# A minibinder against the ferric uptake regulation protein

A tyrosine on one of the helices of the ferric uptake regulation protein marks the site for this 90-residue minibinder. Around it lie a valine, a phenylalanine, several charged side chains and a proline-containing loop.

Target sequence: MTQSSDSTAINELRAAGLRATSQRSTVLEWLHEHPHATADDVFRGVKARLGGVSVQAVYDVLAACVSAGLIRRIELAGHPARFERRAGDNHHHVTCRGCGRIEDVDCAVDARPCLTPSQSHGFELDEAEVVFWGLCPDCQTAGERPAAHHGHD

Starting binder: GMTDIEELKDIKREIEKYIKDRSVKRMANVADRMAELSMKYDEPHLVNRFWYLMGKFYMENKTLKESEARELIEVVDDLIKYVEEVERAR

This is the structural model for those sequences.
């Protein structure tokens, strides 16, 4: 039997209280191999492995896994959201304005949240998400013509 | 069968109906039809705009504001123009 019955994805789903369906485990396994994927990327990858899947089924799996804390949704203004497995770490992202390249960066202090706002307004805070914007080395070398100057709106 | 342009025009009509009836099933069908079509064409700007709006639909209680649904129609219109250009070059 080459199918892994001891898959980390299956165990993570069950530990989170989710039924370990083939759609759910395939999404998690695919994201392990392909971080920062859009839902369209996930759809294409899952369809290739399972033969048939609806767009709604992919989004339902992604939403359930985000709610269960198994994956992280990365919001990009004006662009499709991206998804990645939570690795049990407290990392953030560096994003290139020129080409959209995303790289992971760790918090220096290994704490959650790694940033403390000046006021909590009575909230119990459990994480901070940070996105750093800049130019990747390739775009720096290629010059200063990103696809668009993104103002902050 | 239906040509890709005819399919896109029908998808546009379905989104117009969604503005009126707010049918989740209608938009789910639109998404599946577009997923099949978008695999044939390499126009990432329009494809990304479509999926940004459809992502909002699926992740935000399966609804779009009327303005967002009309923006989706504009994206489909631009895809029709793009496919017409591709098919003329064949």

All structures and binding outcomes were computed with a model, and none was measured. Each variant was made from the running best, and a substitution was carried forward only where stated.

## Helix 3 and the C-terminal region

The Y58I variant was built from the starting design and was predicted to be the weaker binder. On binder helix 3, Y58 had rested against target V55, Q56 and Y59, whereas isoleucine reached only Y59. Binder K62 also lost its contacts, and binder M59 left target A63. The smaller, branched side chain probably could not cover this patch as the ring had.

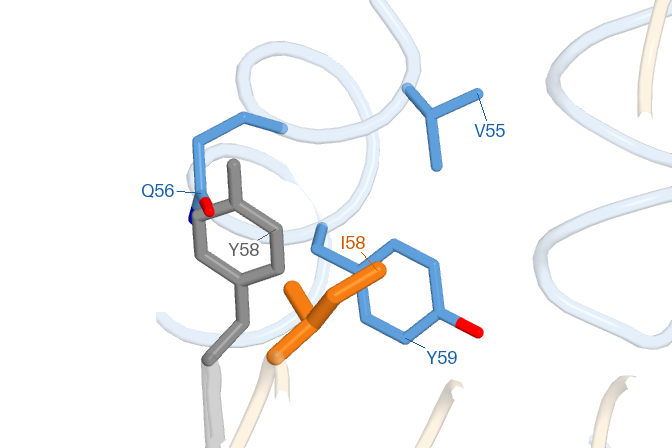
Y58I, with the old side chain in gray, the new one in orange and target V55, Q56 and Y59 in blue. The close-ups each come from a single predicted structure, whose polar contacts are dashed; a bond that most other predictions lack is treated as absent in the text.

Of the running best and the K62E variant, the better predicted binder was the variant. In the loop after helix 3, lysine had touched target Q56 and formed a salt bridge with target D60, while glutamate made no lasting contact. Elsewhere, binder M39 gained target F43 and K47, and binder D42 paired with target R44. These gains may have outweighed the local loss, and K62E was carried forward.

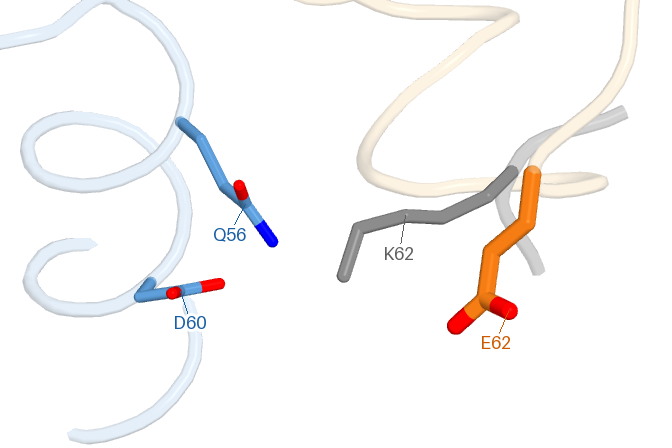
K62E with target Q56 and D60.

Per the model, R88E probably did not alter affinity for the target. Neither side chain at this helix 4 position held a contact with the target, which may explain why reversing the charge mattered little.

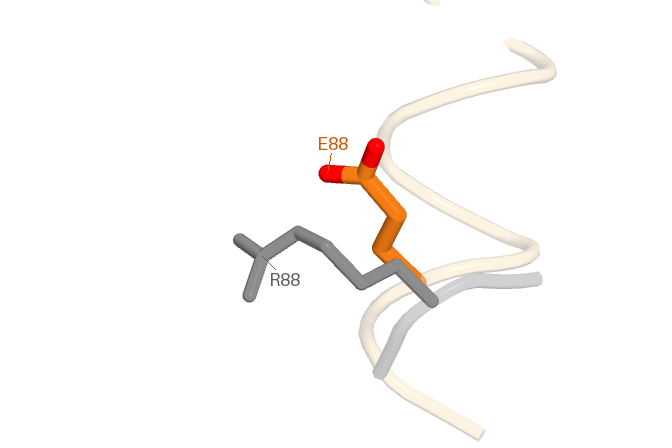
R88E, with no target residue near enough to draw.

## Helix 2 and its polar contacts

According to the structural model, M39E decreased binding. Methionine on helix 2 had lain across target F43, R44 and K47, but glutamate kept only R44. Target R44 lost its bonds to binder S38 and D42, and binder E62 came near the like-charged target D60. Despite its positive charges, this patch seemed to prefer a flexible, nonpolar partner.

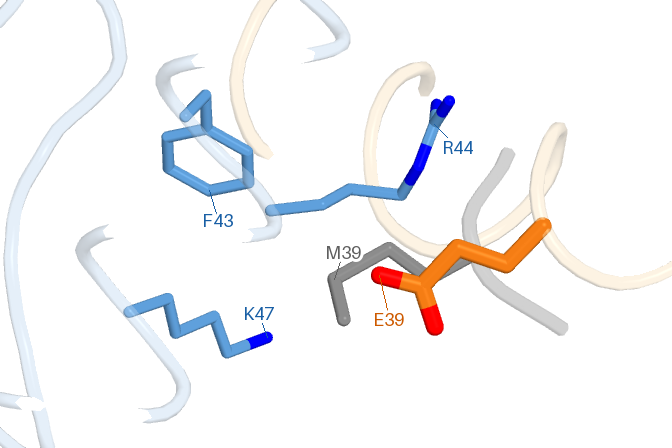
M39E with target F43, R44 and K47.

E36D yielded a binder expected to grip the target less firmly than the running best. The salt bridge from helix 2 to target K47 survived, but binder M39 lost target F43 and K47. Aspartate is one carbon shorter than glutamate, so maintaining the bridge may have disturbed the packing nearby.

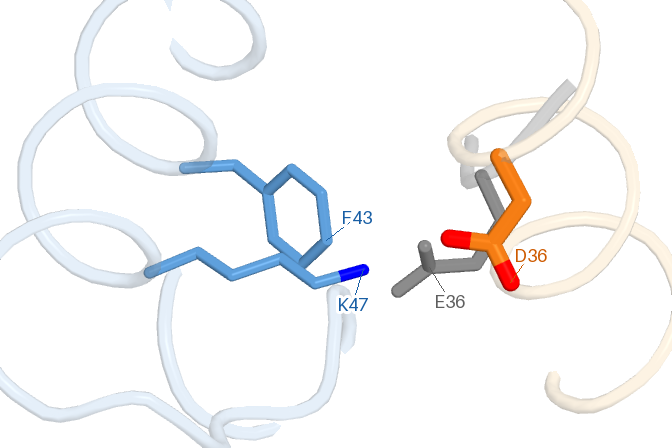
E36D with target F43 and K47.

The D32Q variant's computed affinity seemed about the same as that of the running best. Like aspartate, glutamine at this helix 2 position sat against target S54 and hydrogen-bonded to the backbone of target V55, although binder A31 lost touch with that valine. A neutral amide can also accept a hydrogen bond, so the charge appeared dispensable.

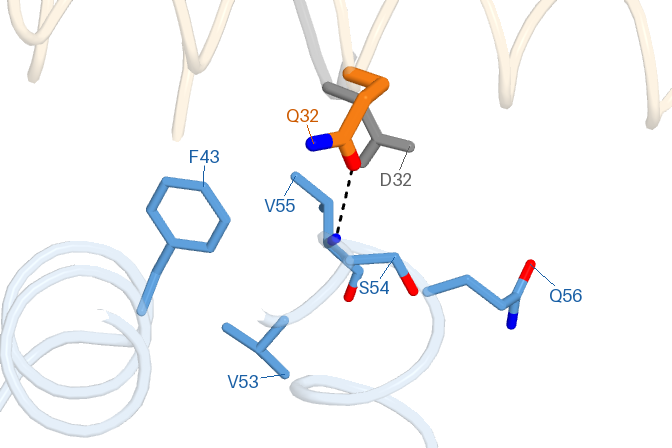
D32Q with target F43, V53, S54, V55 and Q56.

## The target's proline loop and helical face

The Y52S variant, built from the running best, was modelled as a far weaker binder. The tyrosine on helix 3 had stretched along target G78, H79 and P80, while serine met only P80. Binder W51 also lost target A39, and the bridge from binder D42 to target R44 broke. A broad ring on this loop may have steadied the wider interface.

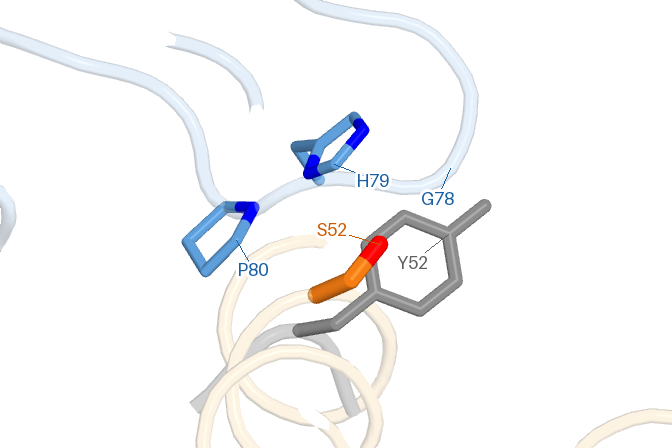
Y52S with target G78, H79 and P80.

Between the running best and the A31D variant, the predictions favored the running best by a wide margin. Alanine on helix 2 had nestled against target V55. The variant could not be placed reliably on the target, so its contacts were unknown, but burying a charge against a valine was a plausible cause.

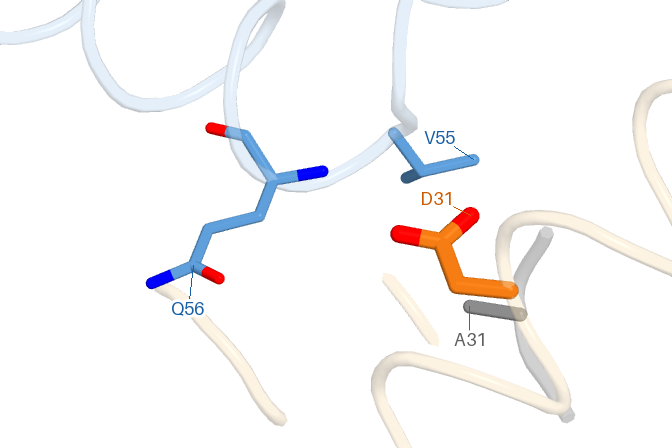
A31D laid onto the earlier design's pose, with target V55 and Q56.

Per the model, A31L probably lowered affinity. Although larger than alanine, leucine only grazed target V55. Binder M54 picked up that valine, but binder V47, N48 and M59 lost target D40, P80 and A63, respectively. Together with A31D, this suggested a position suited to a side chain both small and nonpolar.

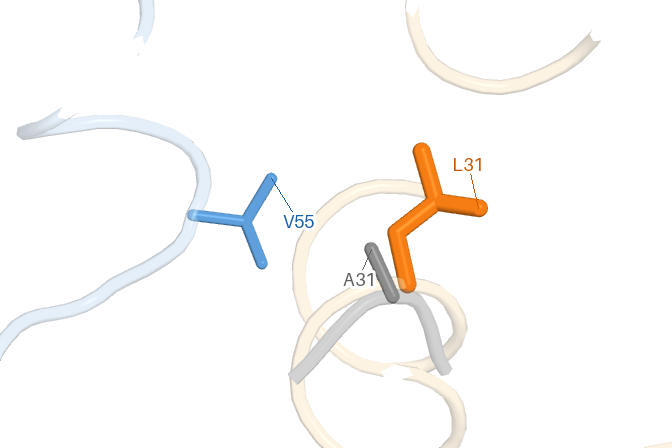
A31L with target V55.

According to the structural model, D32E left binding essentially unaffected. Glutamate kept the contacts of aspartate, and added packing against target V55 and a hydrogen bond to the backbone of target Q56. Binder A31 lost target V55 and binder V47 lost target D40, as with D32Q. Any of these hydrogen-bond acceptors apparently served.

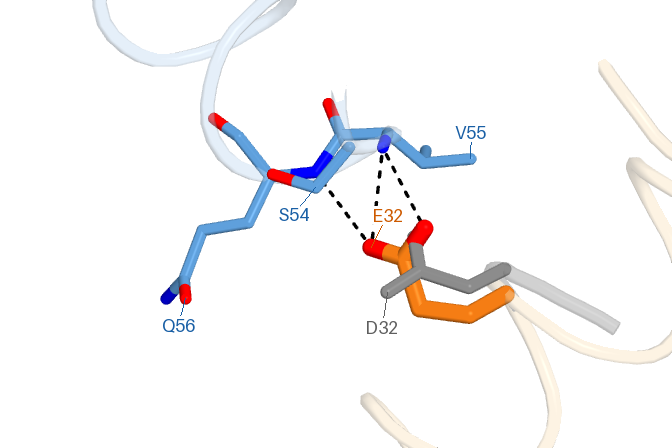
D32E with target S54, V55 and Q56.

A35S gave a binder predicted to hold the target far less firmly than the running best did. Serine kept alanine's contact from helix 2 to target F43 and added a hydrogen bond to target D40. However, the binder shifted on the target, its M39 left target F43 and K47, and its S38 lost a backbone hydrogen bond with target R44. Accommodating the hydroxyl probably cost more than the new bond returned.

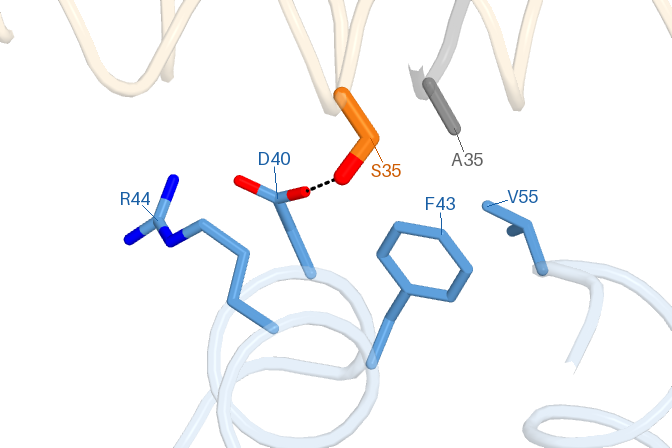
A35S with target D40, F43, R44 and V55.

The E36I variant's modelled affinity appeared lower than that of the running best. Isoleucine leaned on target F43 and K47 but could not form glutamate's salt bridge, and binder D42 lost its pairing with target R44. Read alongside E36D, this implied that the position needed both charge and reach.

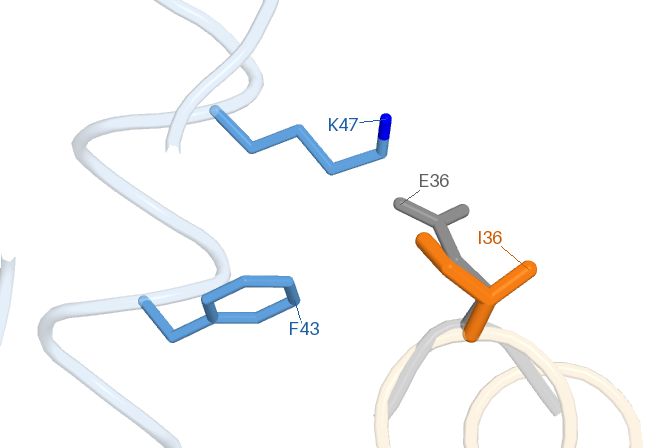
E36I with target F43 and K47.

## Along helix 3

The N48I variant was made from the running best and was computed to be the stronger binder. Asparagine and isoleucine both lay against target P80, and no contacts were gained elsewhere. Binder S38 and V47 even lost theirs with target R44 and D40, respectively. The contacts alone thus did not explain the result, though a hydrophobic side chain plausibly matched the proline ring better than an amide. N48I joined K62E in the running best.

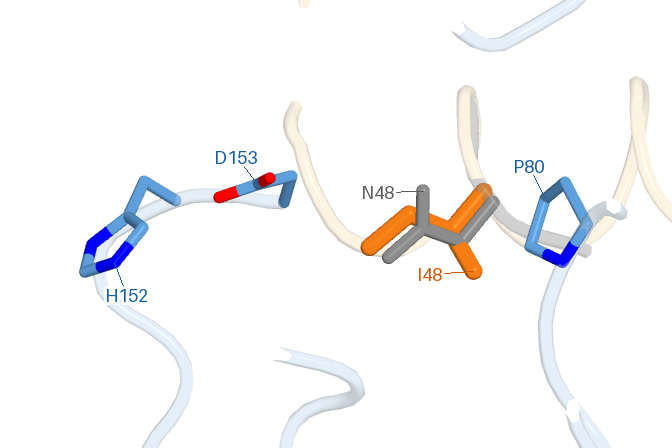
N48I with target P80, H152 and D153.

Of the running best and the G55W variant, the running best was by far the better predicted binder. Tryptophan retained glycine's backbone hydrogen bond with target Y59 and added packing against that residue. Yet binder Y52 came away from target G78 and H79, and binder M39 from target F43. The bulky ring probably wedged apart surfaces that glycine had allowed to meet.

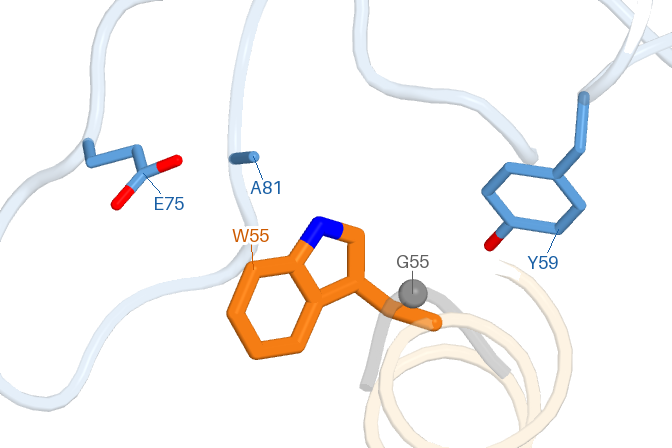
G55W with target Y59, E75 and A81.

Per the model, H45E probably made little difference to affinity. Neither histidine nor glutamate engaged the target consistently, so this helix 3 position seemed to lie outside the working interface.

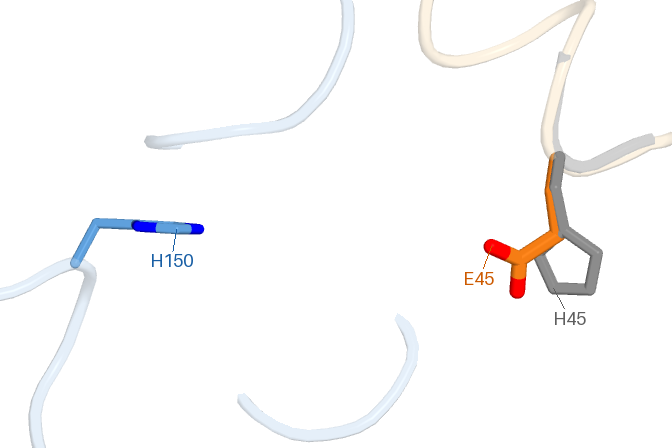
H45E with target H150.

According to the structural model, Y58T greatly decreased binding. Tyrosine had spanned target V55, Q56 and Y59, whereas the threonine variant gave no dependable bound arrangement to inspect. As with Y58I, a small branched side chain was probably a poor replacement for the aromatic surface.

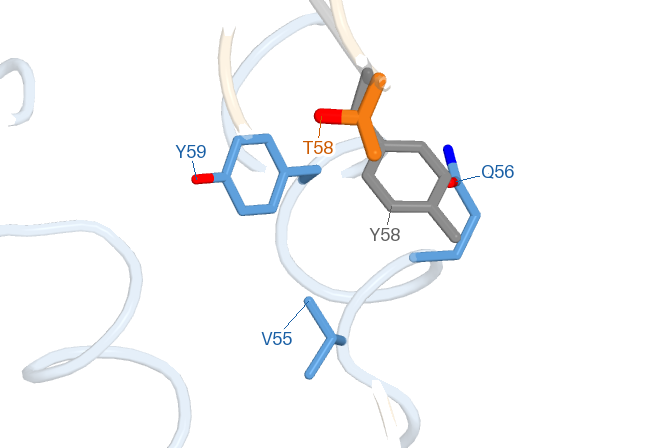
Y58T with target V55, Q56 and Y59.

## The whole interface

The best design overall was K62E/N48I. It was predicted to bind far better than the starting design, and its interface was modelled with confidence.

Final binder: GMTDIEELKDIKREIEKYIKDRSVKRMANVADRMAELSMKYDEPHLVIRFWYLMGKFYMENETLKESEARELIEVVDDLIKYVEEVERAR

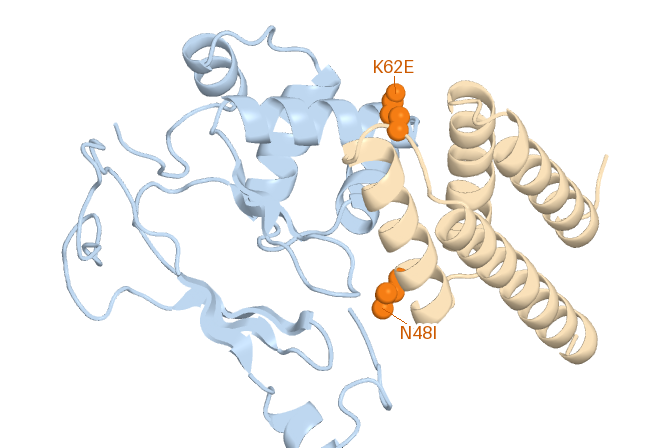
The final complex, with the target in pale blue, the binder in pale orange and the K62E/N48I side chains as orange spheres.

On binder helix 3, the predictions favored aromatic rings at position 52, along target G78, H79 and P80, and at position 58, across target V55, Q56 and Y59. They also preferred hydrophobic isoleucine to asparagine at binder position 48, against target P80. Binder W51 and M59 made broad contacts that included target Y59, but neither was varied.

On binder helix 2, they favored a hydrogen-bond acceptor at position 32 for the backbone of target V55, glutamate at 36 for target K47, and methionine at 39 over target F43, R44 and K47. At binder loop position 62, glutamate was preferred even though lysine made a salt bridge.

The predictions argued against shrinking the binder's interface tyrosines, and for keeping its A31, A35 and G55 small and free of polar side chains. At these close-fitting positions, a new hydrogen bond or extra bulk tended to cost contacts elsewhere.